Side-chain requirements of a minibinder against a Siphonobacter aminotransferase

The target is an aminotransferase from Siphonobacter, possibly a single domain of it: MKTTYQIKSSNAGFEIYNEHEKLLTTFRYDGWFSSNGKAELPDKQLFLKPKNIWASKFDIFINEIDKGDIVFNWKGQIIIRIDYDGKEKIFLLKGRGLMNHHFILENEMGIVTLAFMPRFNWTSFRYEYQVEVEPNQESPLELLISCQFAINLYMTMTTAAAV

The starting minibinder has this sequence: MKRSTVRKHAKKYIKDLGKRRPGLENLDTTSLLGVSLKFARDLAEALGEDIDEEIQDMVLEVFHEEYMKWKKENQ

In silico complex, binder last:
Amino acid sequence: MKTTYQIKSSNAGFEIYNEHEKLLTTFRYDGWFSSNGKAELPDKQLFLKPKNIWASKFDIFINEIDKGDIVFNWKGQIIIRIDYDGKEKIFLLKGRGLMNHHFILENEMGIVTLAFMPRFNWTSFRYEYQVEVEPNQESPLELLISCQFAINLYMTMTTAAAV
Amino acid sequence: MKRSTVRKHAKKYIKDLGKRRPGLENLDTTSLLGVSLKFARDLAEALGEDIDEEIQDMVLEVFHEEYMKWKKENQ
């Protein structure tokens, strides 16, 4: 009954699969040392680009139109604002569990809409995420991509700050 | 929160961190963001103040300016 996705890391980004192992999209960073990146979606292109030089904020472009942003704040919160329906939606992405490896996405009303559960793949030596969509909640690819991008950055940032 | 207060705290924070963390001068952008957000959290706690988005932008800007100065002096 619940819609699920699998998100698998690659050297150049990540891939999102549906519950039948069909590849839905690939996100690729623009280079070895860039946090910019892009994905091809059905009938559109998504591009994530730093809004400022210290990269605490990223613009979300869909077909070269600014449709939202991703903001990292000092409280460890990740705020995702995105227009995918003619209306801006605001989400809060939160780490949960030991070391903040499990993530949940809440809407403006505090209702959980997506859950990102990590699994380490010992064969490939890379992590994978299973995403569960809560009943009656939307999971457009642009939202899934924005969330996973933010999770990847969050994990890097928190490792760097642990000193 | 004043820019000069942030700068004073940032200078000390970076100097102290540089003494205990080898390779601090070589942080990539994402790692530096992580350190700078940690600084912002520690600063908010030390001053007993909340930091809104505009204040955070200023805090991160000042921290990055001071980091780049320190990095130049330590290369």

No experiment stands behind the structures or binding outcomes described here; all are computed predictions.

Our model suggests that the first swap, H64->L, has little effect on recognition of the target. H64, in the binder's third helix, has no lasting contact with the target, and leucine only grazes the target's W54. The starting design remains the parent sequence, the best so far and the one on which each new swap is made.

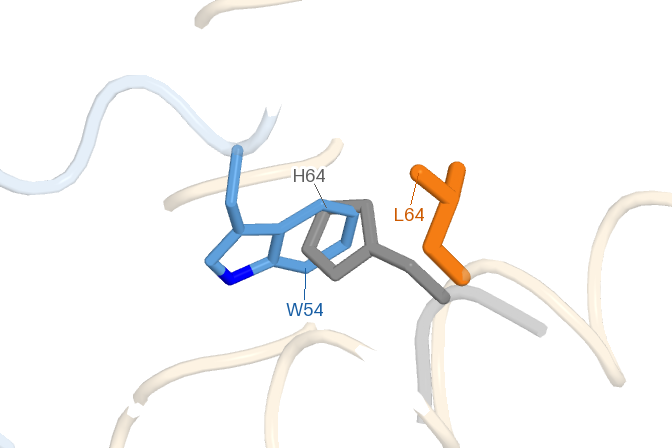
H64->L beside target W54, with the old side chain in gray, the new one in orange and the target in blue. Only one of the repeated predictions is pictured each time, with dashes for its possible hydrogen bonds; the text follows the consensus of the predictions, so the two can differ.

Carrying L37->T, the binder is predicted to attach far less firmly than the parent sequence. L37, in the second helix, rests against the target's N73, whereas with threonine the binder cannot be placed reliably on the target. Threonine is shorter, more polar and branched at the β-carbon, and any of these differences could be responsible.

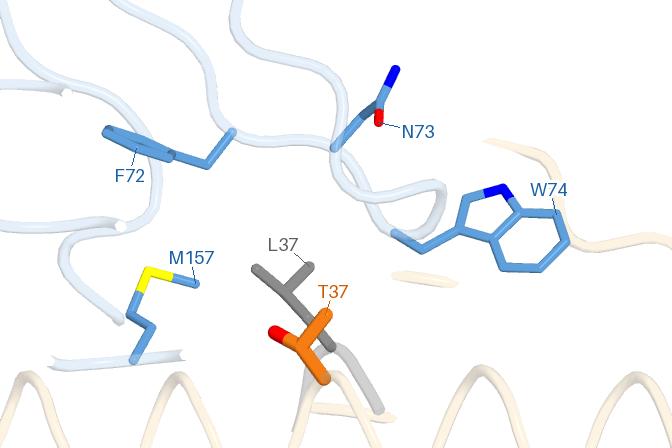
L37->T with target F72, N73, W74 and M157.

With L37->I included, the binder is expected to fall far short of the parent sequence. The contact with target N73 again gives way to an uncertain placement. Isoleucine matches leucine in size and hydrophobicity, so shape is the likelier issue: both replacements are β-branched, which may fit this site poorly or strain the helix. L37 stays.

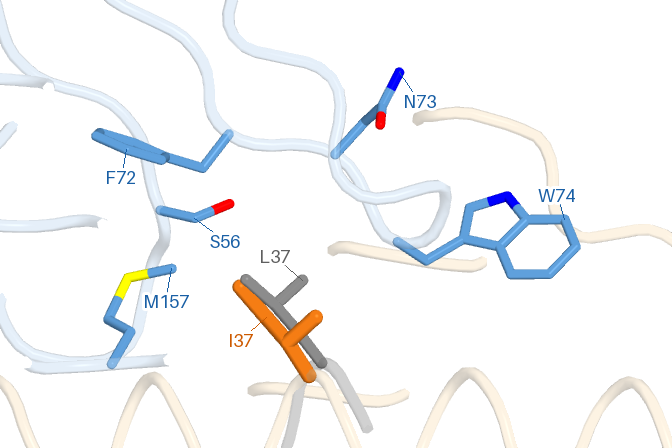
L37->I with target S56, F72, N73, W74 and M157.

E53->W is expected to weaken the complex. From the third helix, E53 lies along the target's K57 and forms salt bridges with it and with target R81. Tryptophan has no charge to offer these basic residues and merely brushes K57. The binder's L33 also loses contact with target A55, and its R41 loses a hydrogen bond to the backbone of target W74. The swap is discarded.

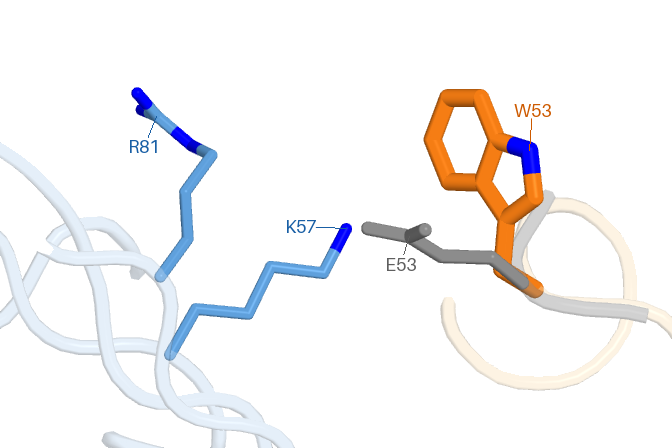
E53->W with target K57 and R81.

Introducing R20->V brings no real shift in predicted binding. R20, in the first helix, only skims the target's V163, and valine makes no persistent contact, so there seems to be little to lose. The binder's T30 gains a contact with target M157 without evident benefit, and the parent sequence stands.

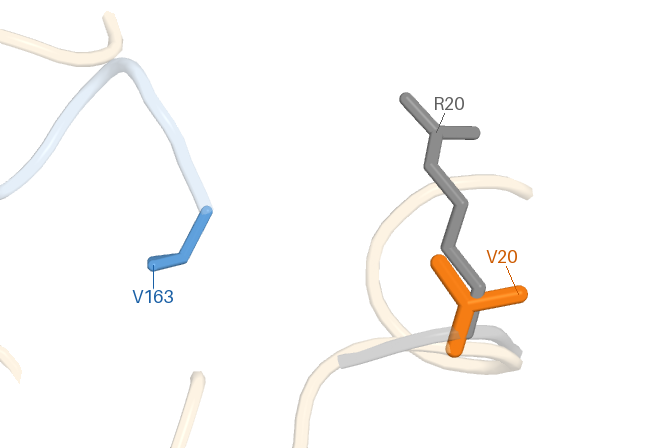
R20->V with target V163.

The model suggests that I51->Y leaves recognition much as it was. I51, a loop residue, lies against the target's W74 and hydrogen-bonds to it through its own backbone. Tyrosine keeps the packing but loses the bond, while binder T30 and Q56 gain packing against target M157 and W74, respectively. These changes may offset one another, and isoleucine is retained.

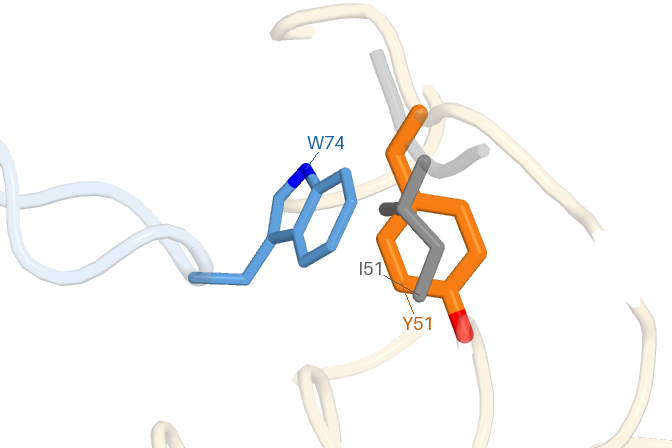
I51->Y with target W74.

Carrying K38->V, the binder is predicted to attach more firmly. Lysine and valine at this second-helix position both make only glancing contact with the target's A161. Elsewhere, binder T30 gains contact with target M157, and binder R41 loses its hydrogen bond to the backbone of target W74. A nonpolar side chain may be a better neighbor for alanine, but the contacts do not explain the gain, since the T30 contact also appeared in designs that fared no better. This design becomes the parent sequence.

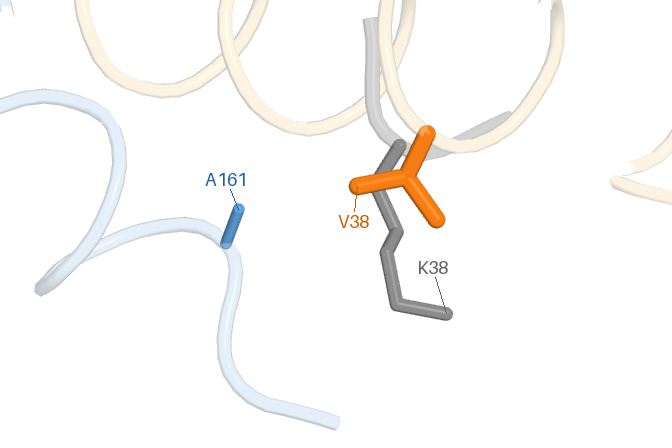
K38->V with target A161.

With G48->E included, the binder is expected to track the new parent sequence closely. Neither glycine nor glutamate at this loop position engages the target, so the added charge apparently has no partner there. The swap is not kept.

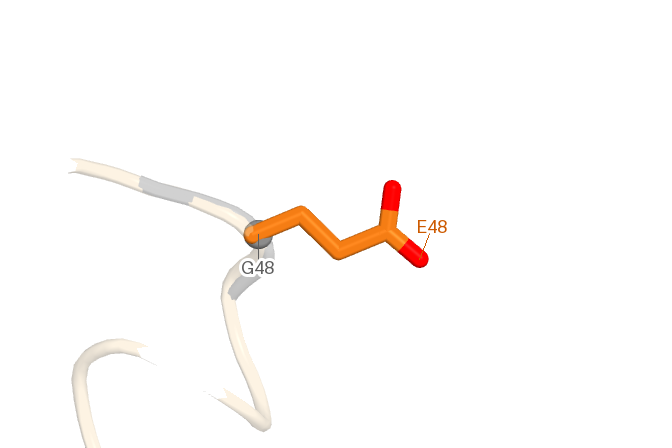
G48->E, with no target residue near enough to be drawn.

D50->R is expected to weaken the complex greatly. The loop residue D50 forms a salt bridge with the target's K75, while arginine finds no stable contact. Reversing the charge removes an attraction and probably adds repulsion from the lysine, so aspartate stays.

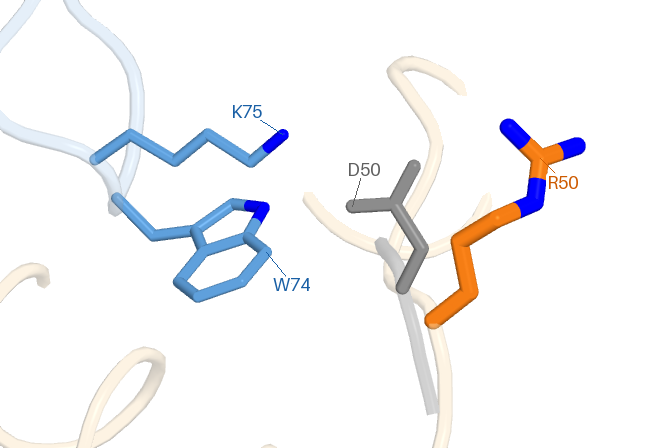
D50->R with target W74 and K75.

Introducing L60->I produces no appreciable change in computed binding. Either side chain, projecting from the third helix, sits against the target's W54. Unlike binder position 37, this site accepts both isomers, perhaps because the broad indole ring demands hydrophobic contact more than an exact shape. The parent sequence keeps leucine.

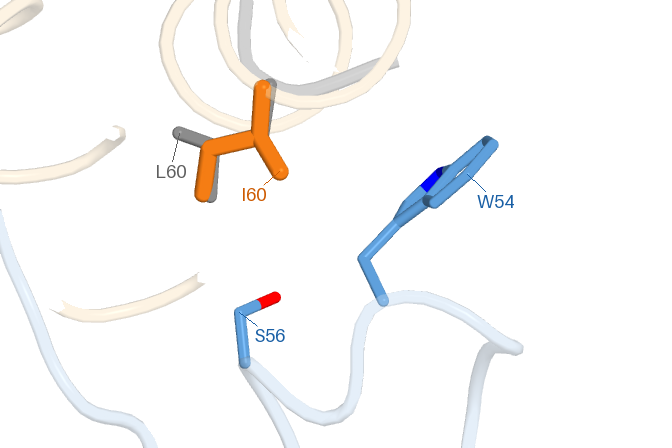
L60->I with target W54 and S56.

Our model suggests that L33->A enhances recognition of the target. L33, in the second helix, contacts the target's A55, S56 and M157. Alanine reaches only A55, but the binder's L37 now also meets target F72. One plausible reading is that the smaller side chain lets the helix settle and seat L37 better, so that a residue can help by touching less. The swap joins K38->V in the parent sequence.

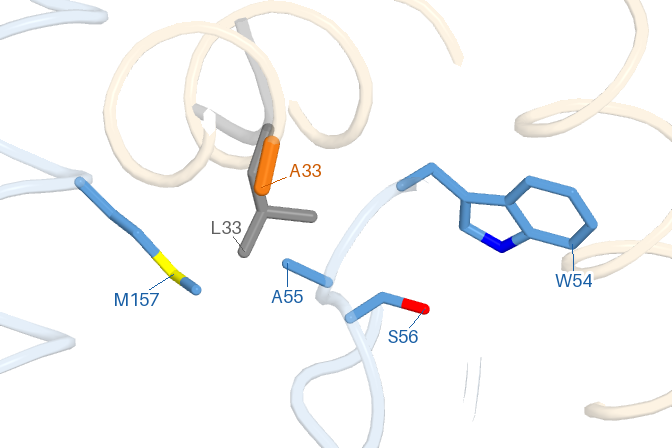
L33->A with target W54, A55, S56 and M157.

Carrying A44->L, the binder is predicted to hold the target much less firmly. Both residues contact the target's W74 from the second helix, but with leucine the backbone hydrogen bond from binder I51 to W74 disappears. That bond was also lost at little cost with I51->Y, so it is unlikely to be the whole explanation. More probably, leucine crowds the tryptophan where a methyl group fits. Alanine is retained.

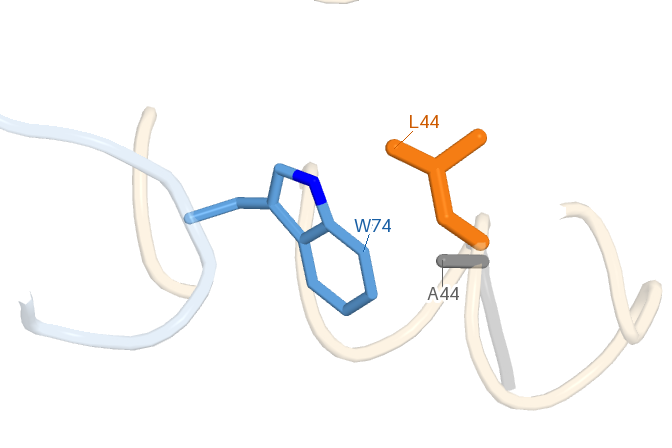
A44->L with target W74.

With L17->I included, modelled binding stays close to that of the parent sequence. Neither residue at this first-helix position makes sustained contact with the target, consistent with a conservative exchange that leaves the interface alone. It is not carried forward.

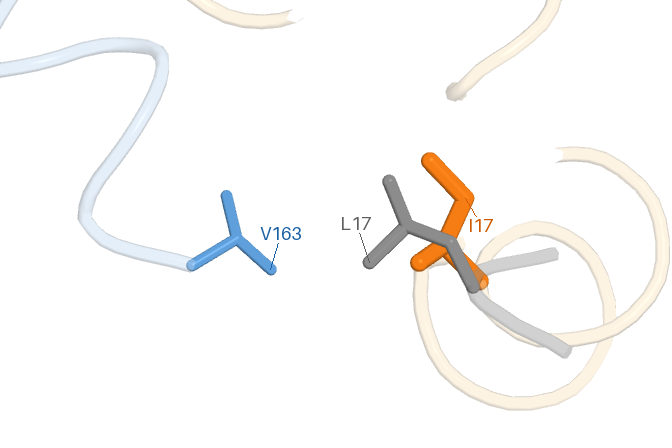
L17->I with target V163.

D57->I is expected to leave the complex much weaker. The binder's D57, in the third helix, forms a salt bridge with the target's K57. Isoleucine gives this up for a faint contact with target W54, and binder E53 also stops packing against K57. The acidic residues seem to hold this lysine together, and added hydrophobic surface does not compensate. D57 stays.

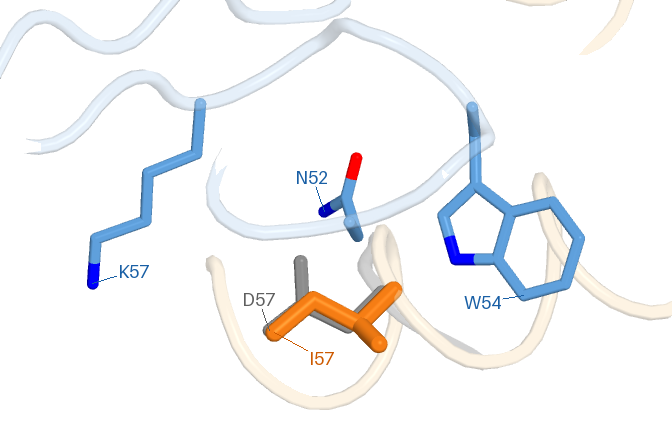
D57->I with target N52, W54 and K57.

Introducing V38->L gives essentially no shift in predicted binding. In the current parent sequence, V38 has come to rest against the target's A161, and leucine does the same. This part of the second helix appears to accept either aliphatic side chain, and valine is kept.

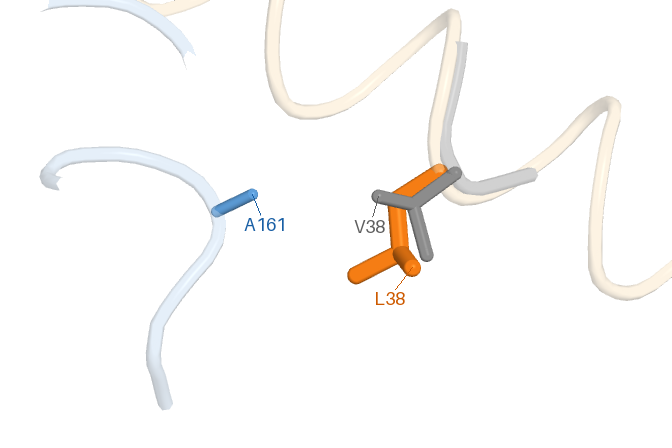
V38->L with target A161.

Our model suggests that H64->Y improves recognition of the target. H64 had no lasting contact in the starting design, but in the present parent sequence it lies against the target's I53 and W54. Tyrosine has the same partners, and its larger ring may cover this hydrophobic patch more fully. The neutral leucine swap was made before this position engaged the patch, so it does not establish that a ring is required. Tyrosine is adopted.

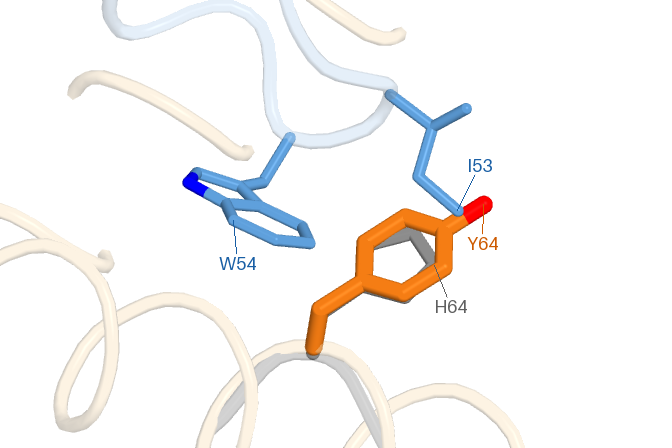
H64->Y with target I53 and W54.

The best design overall is therefore L33->A + K38->V + H64->Y. It is predicted to bind far better than the starting design, and its interface is modelled with confidence.

Its sequence is: MKRSTVRKHAKKYIKDLGKRRPGLENLDTTSLAGVSLVFARDLAEALGEDIDEEIQDMVLEVFYEEYMKWKKENQ

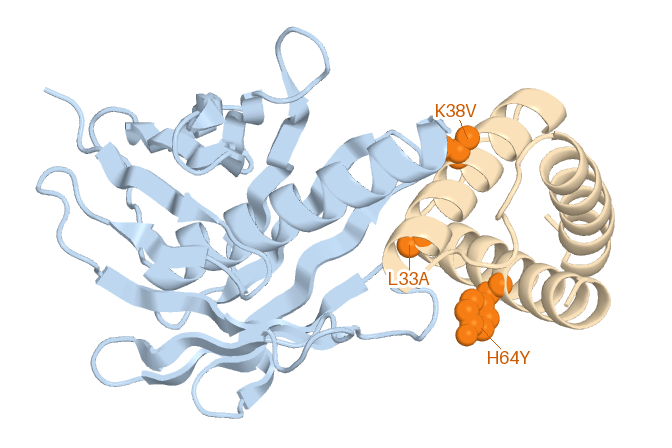
The whole final complex, with the target in pale blue, the binder in pale orange and the side chains of L33->A + K38->V + H64->Y as orange spheres.

The predictions favor a binder that combines acidic side chains with closely fitted nonpolar ones. Binder D50 pairs with target K75, E53 with target K57 and R81, and D57 with target K57. Around the target's F72, N73 and W74, the preference is for leucine at binder position 37 and a residue as small as alanine at 44. Binder R41 and I51 also lie against W74, and Q56 hydrogen-bonds to the target backbone there. Along the second helix, the predictions favor alanine at 33, facing target A55, and valine or leucine at 38, facing target A161. The target's W54 is well served by leucine or isoleucine at binder position 60 and by tyrosine at 64, which also covers target I53.

Binder R21, T30 and E61 complete the modelled interface, but like R41 and Q56 they were never varied, so their preferences are unknown. The swaps tried at binder positions 17, 20 and 48, which have little or no target contact, make little difference. What the predictions disfavor is removing or reversing the negative charge at 50, 53 or 57, placing a β-branched residue at 37, and adding bulk at 44.